# Mutating an antibody Fv against glutathione S-transferase TCHQD

The target was glutathione S-transferase TCHQD from Arabidopsis thaliana.

Target sequence: MQLYHHPYSIDSQRVRLALEEKGIDYTSYHVNPITGKHMDPSFFRMNPNAKLPVFRNGSHIILDTIEIIEYLERIAEVSSGIEDATFNREVVEWMRKIREWESKLFTLAHIPDNRRLYVSKFLRMVVIARMAESPDLASAYHRKLREAYDTEDKLKDPGALRRSKDHLLRLLDEVETKLEGTTYLAGNEFSMADVMLIPVLARLSLLDLEEEYISSRKNLAEYWALVRRRPSYKKVIGRYFNGWRKYATLVKTWMFVRVRSLLRKY

Starting heavy (HC) and light (LC) chains, each numbered sequentially: VH: EVQLVESGGGVVQPGRSLRLSCSASGFTFSSYWMSWVRQAPGKGLEWVAYISSSGSYTYYPDSVKGRFTISRDNSKNTLFLQMDSLRPEDTGVYFCARDEGSYYDAFDIWGQGTPVTVSS VL: DIQMTQSPSSLSASVGDRVTITCRASQDIDNYLTWYQQTPGKAPKLLIYDASYLQSGVPSRFSGSGSGTDYTFTISSLQPEDIATYYCQQYYDYPYTFGQGTKLQIT

The two are predicted to dock like this:
């Protein structure tokens, strides 16, 4: 089994948490979307939406996070012979509800404008270069270019940003209420609903927004402390959020983008 | 200034029970996760239990699970360890420890320890 | 359970010497490791967390390094007050486990 992902991608974290909680071995391939590596023609042919993660088991390629998790549930059941009672309708409903929140727009709104625009310009130039290099993929690259401009337009719309924030607040309020009665999101046992939620909380932590969104909610704050003690969290997320590794990744990524821009070697 | 003081240790026979207390002062007790750690005579340290800041979450290693119960009373700034069905191998000094909990699970403040001897 | 093995079990050194203690985990613990100092008859004291970060108020002669399964604790210039037993502890997975300890004596 192979996973193409990035340690700071929310959906990548979701799939990796599921793999680790189920004890499933996989081969990890890092693809950094800020450097435009996910737009390389070989990767793009496998995944024309250029989304992370990409899960592969032999000839099977699965791109949707929830479909990947459902597939992993079936594999775990077959190999162990034990049905996982914690993967039920409530869990699936939570998974879909949590996925509906648009993390990309929210994340970009919390990055300084000049850094965001610089990276956005770099990525558009990468897409244009790939269209020229691979004419057979030009239609798919053009779609990605349009998506980039659409995202920039949404970032200029204060209403869109307010709606994204309000959606997150409602989601976290609902989670806060649920956690009053249960240890984990979908009951007293850890489930794939938690796997979907934890990376959202980790993103808030990465953006220095814990106080506003997590600490203000008593049950959510204690839940956040509890789930960070899990080995799956430590390996998938915690490893990459320690101070020096986070800063090293930022410096390395920024230098790559800066040097490639200056050399016009997209 | 920040202080943890254990009490309730003593000499007991195997199969009996003992209840340890830990009094906290100098910090907001209800904001911290707490643990018990023990040390057999002339031996190393062994973690025994943790409890979350609200008391909602507890965990025990297999060596004490089902016999020991960790609890807390945040209104009295007190941590407890109820030790049932005591065995000679439970003999040692019992420390309460504050768990930083937010960014790392290290024990940054320790009490002086209370001795427990289980012998016939 | 994650087993922690310290080496050496005991050592003697002179004031001013550089002292090195190693700690090996039975699996990768990704720097989720602390070092404690326990002076005779007293409670343990936190020295280092996350393998390499010095706790507030701890002298700079103490340091930690390592990654994966292999970790090192160093006293750059041994002082008389450093007579103690030193423990590593992993907090990667429950149960939290300690090394067996390293007793440090001064000649």
């Amino acid at each position: 089994m192979q996973l193409y992902h990035h340690p700071y991608s929310i959906d990548s974290q979701r799939v990796r948490l599921a793999l680790e909680e189920k004890g499933i071995d996989y081969t990890s391939y890092h693809v950094n979307p800020i450097t435009g590596k996910h737009m390389d023609p070989s990767f793009f042919r496998m995944n024309p939406n250029a989304k992370l993660p990409v899960f592969r088991n032999g000839s099977h390629i699965i791109l949707d996070t929830i479909e990947i998790i459902e597939y992993l549930e079936r594999i775990a059941e077959v190999s162990s012979g034990i049905e996982d009672a914690t993967f039920n309708r409530e869990v699936v409903e939570w998974m879909r509800k949590i996925r509906e929140w648009e993390s990309k727009l929210f994340t970009l709104a919390h990055i300084p404008d000049n850094r965001r625009l610089y990276v956005s310009k770099f990525l558009r130039m990468v897409v244009i270069a790939r269209m020229a290099e691979s004419p057979d993929l030009a239609s798919a690259y053009h779609r990605k270019l349009r998506e980039a401009y659409d995202t920039e337009d949404k970032l200029k719309d204060p209403g869109a940003l307010r709606r994204s924030k309000d959606h997150l607040l409602r989601l976290l309020d609902e989670v806060e209420t649920k956690l009053e009665g249960t240890t984990y999101l979908a009951g007293n046992e850890f489930s794939m609903a938690d796997v979907m939620l934890i990376p959202v909380l980790a993103r808030l932590s990465l953006l220095d927004l814990e106080e506003e969104y997590i600490s203000s909610r008593k049950n959510l704050a204690e839940y956040w402390a509890l789930v960070r003690r899990r080995p799956s969290y430590k390996k998938v997320i915690g490893r990459y959020f320690n101070g020096w590794r986070k800063y090293a990744t930022l410096v390395k990524t920024w230098m790559f983008v800066r040097v490639r821009s200056l050399l016009r070697k997209y | 200034e920040v202080q943890l003081v254990e009490s309730g240790g003593g000499v007991v026979q195997p199969g009996r029970s003992l209840r340890l207390s830990c009094s906290a002062s100098g910090f907001t007790f209800s904001s911290y996760w707490m643990s018990w750690v023990r040390q057999a005579p002339g031996k190393g340290l062994e973690w025994v239990a943790y409890i979350s800041s609200s008391g909602s979450y507890t965990y025990y290693p297999d060596s004490v699970k089902g016999r020991f119960t960790i609890s807390r009373d945040n209104s009295k700034n007190t941590l407890f360890l109820q030790m049932d069905s005591l065995r000679p191998e439970d003999t040692g000094v019992y420390f309460c420890a504050r768990d930083e909990g937010s960014y790392y699970d290290a024990f940054d403040i320790w009490g002086q320890g209370t001795p427990v001897t289980v012998s016939s | 359970d994650i087993q922690m093995t310290q080496s050496p079990s005991s050592l003697s050194a002179s004031v001013g010497d550089r002292v090195t203690i190693t700690c090996r985990a039975s699996q990768d613990i990704d720097n989720y490791l602390t070092w404690y100092q326990q002076t005779p008859g007293k409670a343990p004291k936190l020295l280092i967390y996350d393998a390499s970060y010095l706790q507030s108020g701890v002298p700079s002669r103490f340091s930690g390094s390592g990654s994966g399964t292999d970790y090192t604790f160093t006293i750059s210039s041994l002082q008389p007050e450093d007579i103690a037993t030193y423990y590593c502890q992993q907090y990667y997975d429950y149960p939290y486990t300690f090394g067996q300890g390293t007793k440090l004596q001064i000649t």

All structures and binding outcomes here were computed predictions, not measurements.

## HC G101W and LC Y32H

The first step, HC G101W with LC Y32H, was predicted to weaken binding, and the start remained the baseline. HC G101 had only grazed target R228 and R229, whereas tryptophan packed against A225 and R229. Histidine at LC 32 kept the tyrosine's packing on target K234. Elsewhere, HC S52 lost its hydrogen bond to target E222, and HC D105 its salt bridge to target K234. The added bulk may have disturbed these polar contacts, but either mutation could have been responsible.

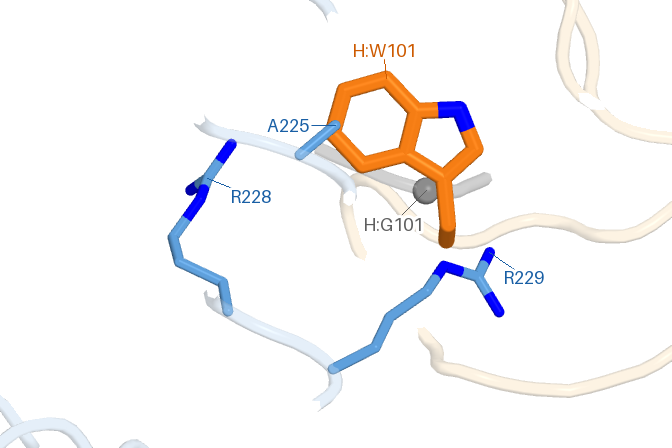
HC G101W beside target A225, R228 and R229, with the old side chain in gray, the new in orange and target residues in blue. Dashes in these pictures mark polar contacts in a single prediction; the text counts only contacts that most of the models share.

## HC G101S and LC Y96L

HC G101S with LC Y96L came out ahead in the prediction and became the baseline. The small serine only brushed target R229, and leucine at LC 96 gave up the tyrosine's marginal contact with that arginine. The contacts did not explain the gain. HC D105 again lost its salt bridge to target K234, so that loss alone was unlikely to explain the previous step.

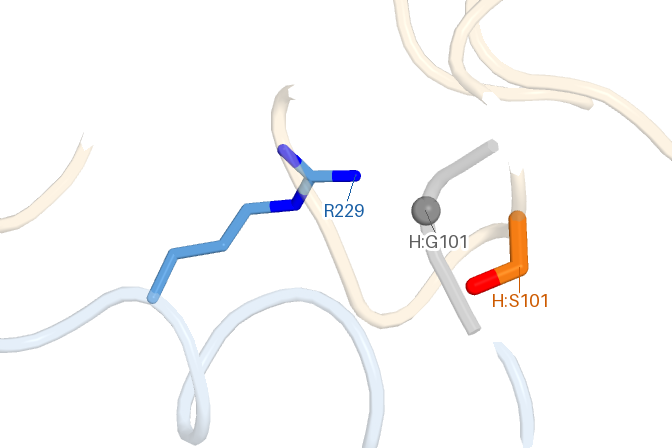
HC G101S near target R229.

## HC Y103W and LC Y92M

Combining HC Y103W with LC Y92M left predicted binding about the same, and neither was kept. HC Y103 had hydrogen-bonded to target E210 and packed against R228; tryptophan, which lacks the hydroxyl, merely skimmed target N242. Methionine at LC 92 retained packing on target P231 and K234 and added K235, but lost the backbone hydrogen bond to K234. New hydrogen bonds from LC D50 and LC Y53 to target N242 may have offset these losses.

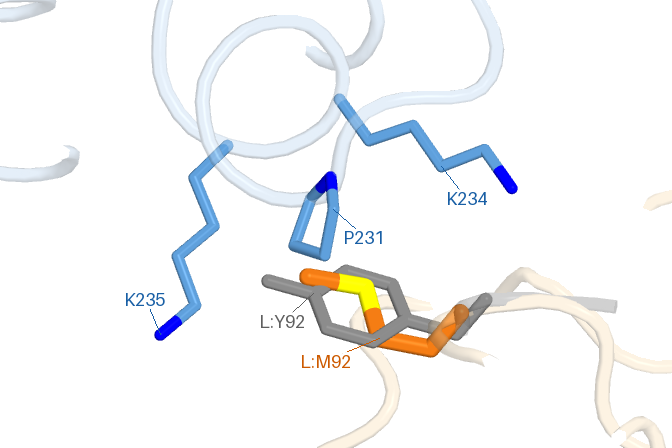
LC Y92M with target P231, K234 and K235.

## HC Y57L and LC Y92D

HC Y57L with LC Y92D gave a far poorer predicted binder and was discarded. In the baseline, HC Y57 lay against target T183, E222 and L226, while LC Y92 covered target P231 and K234. The mutant could not be placed reliably on the target, so its contacts were unknown. Replacing two broad rings with a smaller leucine and a charged aspartate plausibly removed too much packing surface.

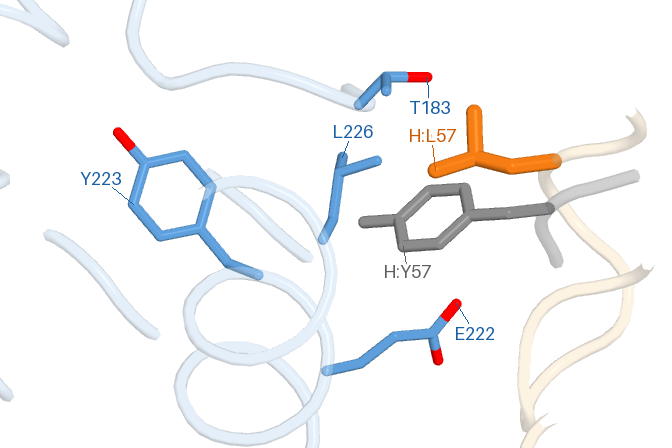
HC Y57L shown with target T183, E222, Y223 and L226.

## HC S101G/D105E

HC S101G/D105E finished level with the baseline in the prediction and was not adopted. Glycine lost the serine's faint contact with target R229. The longer glutamate at HC 105 kept the salt bridge to R229, packed against it and also reached target K234. Meanwhile, LC Y92 lost its backbone hydrogen bond to that lysine. Either acid therefore seemed acceptable beside this basic pair.

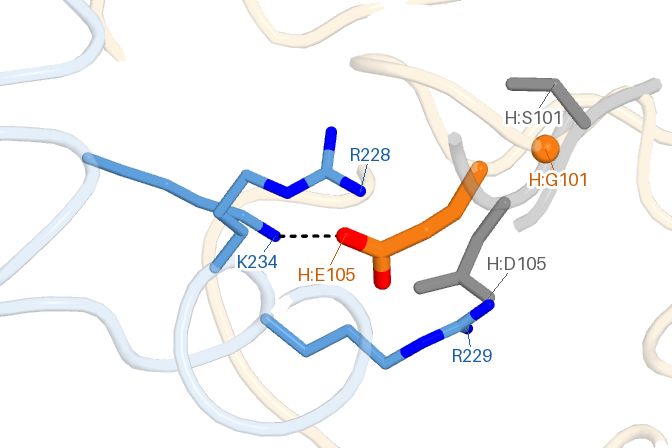
HC S101G/D105E near target R228, R229 and K234.

## HC S101G and LC D30E

HC S101G with LC D30E was predicted to strengthen binding, and both entered the baseline. Glutamate at LC 30 preserved the packing and salt bridge with target R239 and added packing on K235. HC D105 regained its salt bridge to target K234, LC Y32 bonded to the backbone of target R239, and LC D50 bonded to target N242. HC G101 made no stable contact. Because the glycine had also appeared in the preceding neutral step, glutamate's extra reach was the likelier contributor, although it was not tested alone.

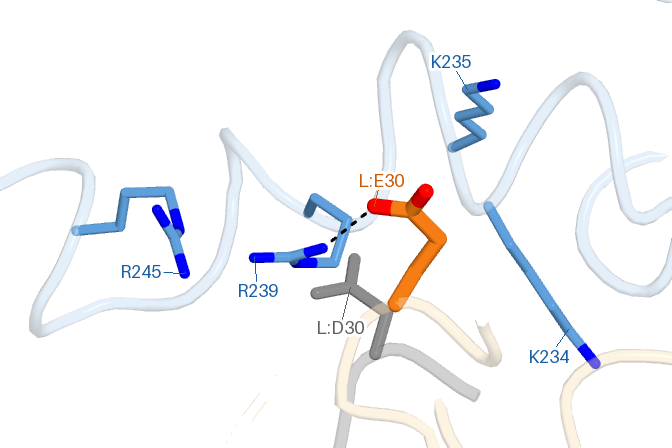
LC D30E among target K234, K235, R239 and R245.

## HC S35N and LC E30D/Q55E

Predicted binding was essentially unchanged by HC S35N with LC E30D/Q55E, so the baseline stood. Neither HC 35 nor LC 55 held a steady target contact before or after. Aspartate at LC 30 stopped packing on target K235 but formed salt bridges with both R239 and R245. LC Y32 lost two hydrogen bonds to the target backbone, while HC Y57 gained one at target T183. Gains and losses appeared to cancel.

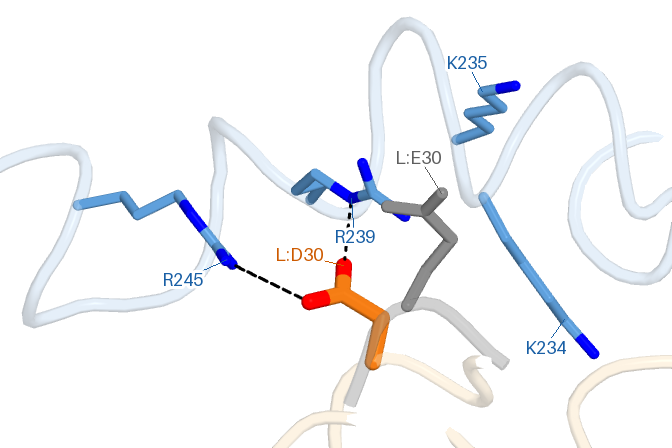
LC E30D with target K234, K235, R239 and R245.

## LC E30W/Y32L/D93V

LC E30W/Y32L/D93V came out behind in the prediction and was dropped. All three hydrophobic replacements preserved packing: tryptophan on target K235 and R239, leucine on K234, and valine on P231. However, LC 30 lost its salt bridge to target R239, and LC 32 its hydrogen bonds to the backbone of target K234 and R239. Two HC hydrogen bonds to target E222 also disappeared. This basic patch seemed to need charged and polar partners as well as a fitting shape.

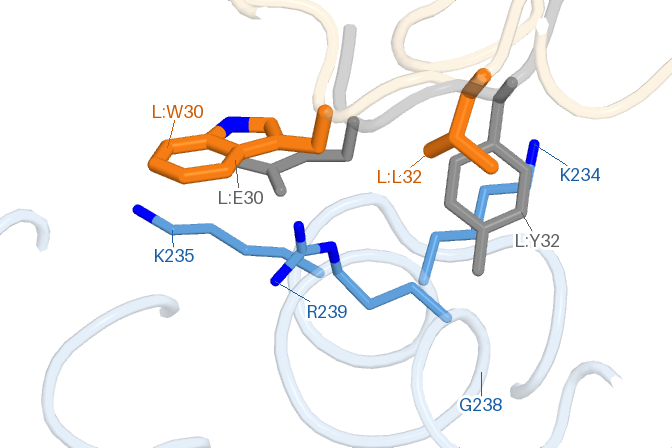
LC E30W/Y32L beside target K234, K235, G238 and R239.

## HC Y103Q/D105Y and LC E30Y

HC Y103Q/D105Y with LC E30Y made a poorer predicted binder, leaving the baseline in place. HC D105 had formed salt bridges with target R229 and K234, but tyrosine there found no lasting contact. Tyrosine at LC 30 kept the packing and hydrogen-bonded to target K235, at the expense of the R239 salt bridge. HC 103 touched the target only lightly with either side chain. Removing two negative charges from opposite a positive surface was the most plausible cost.

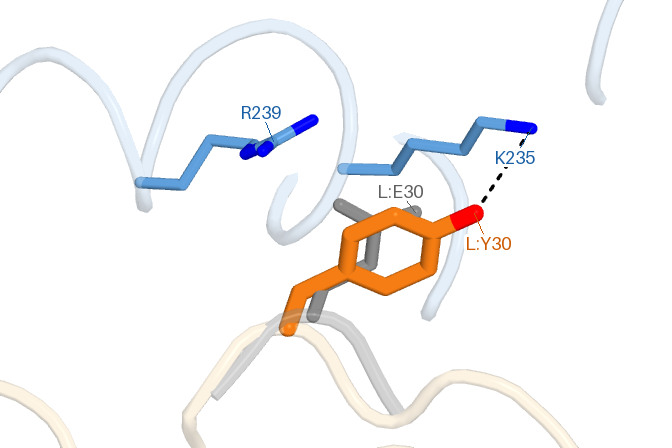
LC E30Y next to target K235 and R239.

## HC S35N/P61A/G101D and LC E30D/T34N

HC S35N/P61A/G101D with LC E30D/T34N came out slightly ahead in the prediction, and all five mutations were carried forward. Only LC 30 had steady target contacts, again trading packing on K235 for a salt bridge to R245. The others, including framework position HC 61, had none before or after. Elsewhere, HC W33 gained packing on target E222 and HC S102 on target A225.

HC S35N and LC E30D had already appeared in a neutral step, hinting that the other mutations helped indirectly, perhaps through loop shape or added negative charge.

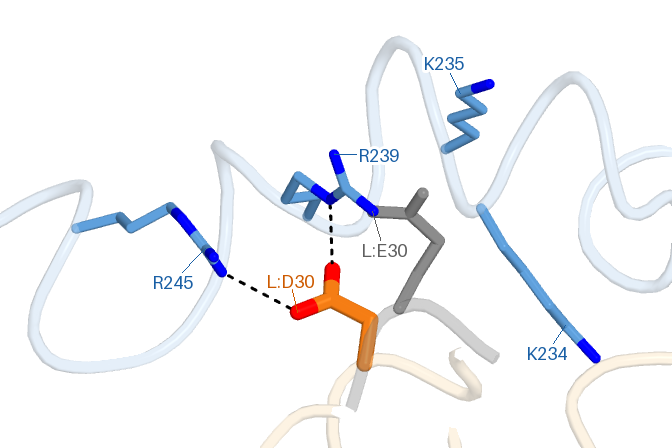
LC E30D facing target K234, K235, R239 and R245.

## HC S56T/D101G/Y103W

HC S56T/D101G/Y103W was predicted to weaken binding and was not retained. In this baseline, HC Y103 hydrogen-bonded to target S205, E210 and W224. Tryptophan packed on S205 and R228 but made none of those bonds. Glycine at HC 101 gained a backbone hydrogen bond to target R228, and HC 56 stayed at the fringe of target E222. The tyrosine now had more polar contacts to lose than when HC Y103W was first tried, which may explain the different outcome, though the accompanying mutations also differed.

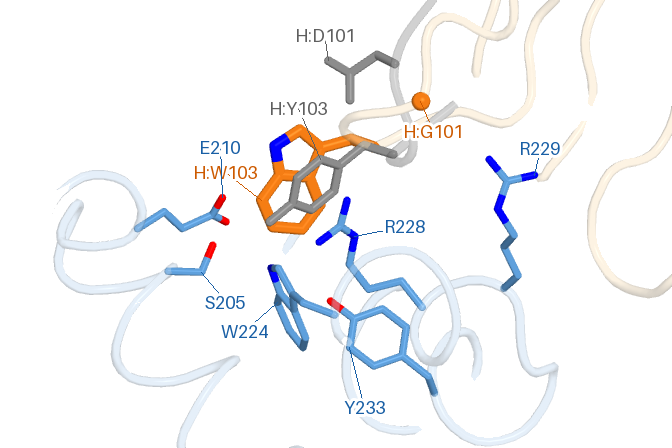
HC D101G/Y103W with target S205, E210, W224, R228, R229 and Y233.

## HC S54T/S56T/D101G

HC S54T/S56T/D101G fell slightly behind in the prediction, so the baseline held. Threonine at HC 54 kept both of serine's hydrogen bonds to target E222 and added packing on K218 and E222. HC T56 and HC G101 made only glancing contacts. As in the previous step, HC S102 lost its packing on target A225 and exchanged a side-chain hydrogen bond to R228 for a backbone one. That repeated pattern suggested that HC D101 helped position its loop without engaging the target itself.

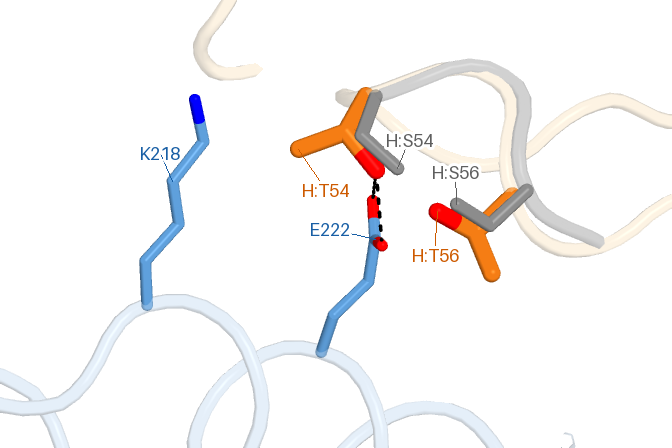
HC S54T/S56T near target K218 and E222.

## HC W33D and LC Y94E

HC W33D with LC Y94E was predicted to weaken binding greatly and was rejected. HC W33 had spanned target E222, A225, L226 and R229, while LC Y94 had packed against R229 and hydrogen-bonded to it. No trustworthy bound arrangement emerged for the mutant. Although acids might seem natural partners for arginine, they apparently could not replace the aromatic surface around it. Aspartate might also have been repelled by target E222.

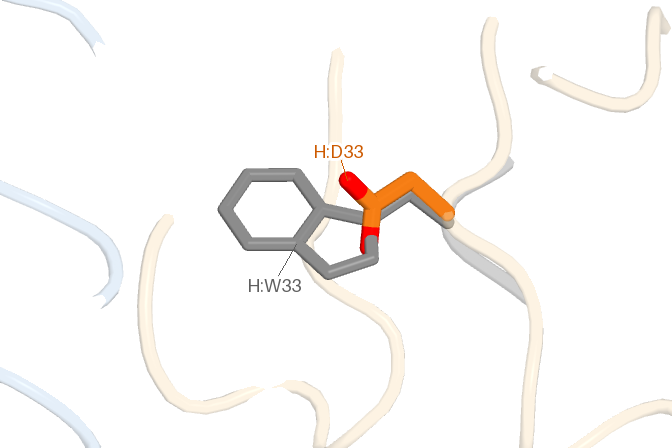
HC W33D, with the old binder laid onto the new pose and no target residue close enough to draw.

## HC S56T/D99E

HC S56T/D99E produced a better predicted binder and became the baseline. HC 56 still only grazed target E222, and glutamate at HC 99 kept aspartate's salt bridge to target R229. Further along that loop, HC S102 gained a backbone hydrogen bond to target R228, and HC Y103 gained one to target N242 along with packing on G243. The longer acid may have let the loop settle differently while holding its salt bridge, but the two mutations were not separated.

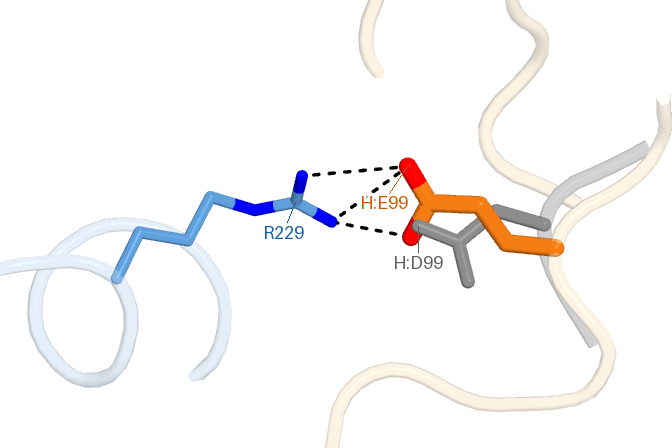
HC D99E beside target R229.

## The final design

This last baseline was the best design overall and a far better predicted binder than the start. It carried HC S35N/S56T/P61A/D99E/G101D and LC T34N/Y96L.

Final sequences: VH: EVQLVESGGGVVQPGRSLRLSCSASGFTFSSYWMNWVRQAPGKGLEWVAYISSSGTYTYYADSVKGRFTISRDNSKNTLFLQMDSLRPEDTGVYFCAREEDSYYDAFDIWGQGTPVTVSS VL: DIQMTQSPSSLSASVGDRVTITCRASQDIDNYLNWYQQTPGKAPKLLIYDASYLQSGVPSRFSGSGSGTDYTFTISSLQPEDIATYYCQQYYDYPLTFGQGTKLQIT

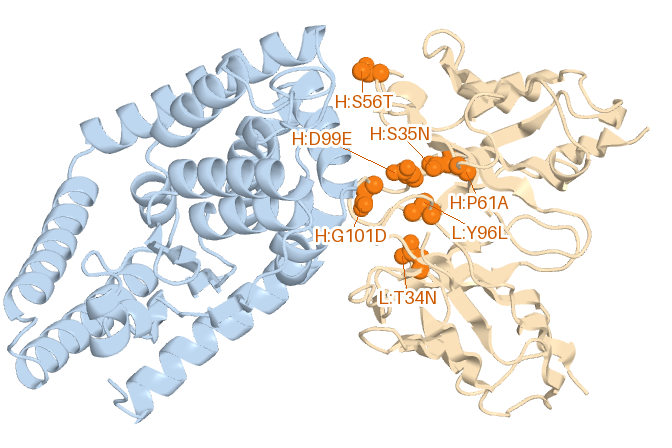
The whole final complex, with the target in pale blue, the binder in pale orange and side chains that differ from the start as orange spheres.

## What the predictions favored

The predictions favored acids opposite the target's basic residues: HC 99 at target R229, HC 105 at target R229 and K234, and LC 30 at target R239 and R245. Glutamate appeared preferable at HC 99, while either acid served at the other two.

They also favored aromatic rings against the target's helices, namely HC W33, HC Y57, LC Y92 and LC Y94, although methionine was tolerated at LC 92. Small hydroxyl side chains at HC 52 to 54 suited target E222, and tyrosines at HC 103 and LC 32 combined packing with hydrogen bonds.

The combinations to avoid were those that replaced the packing rings with acids or traded salt bridges and hydrogen bonds for hydrophobic bulk. Most retained mutations had little direct target contact, suggesting that the predicted gains came largely from better positioning of the side chains already at the interface.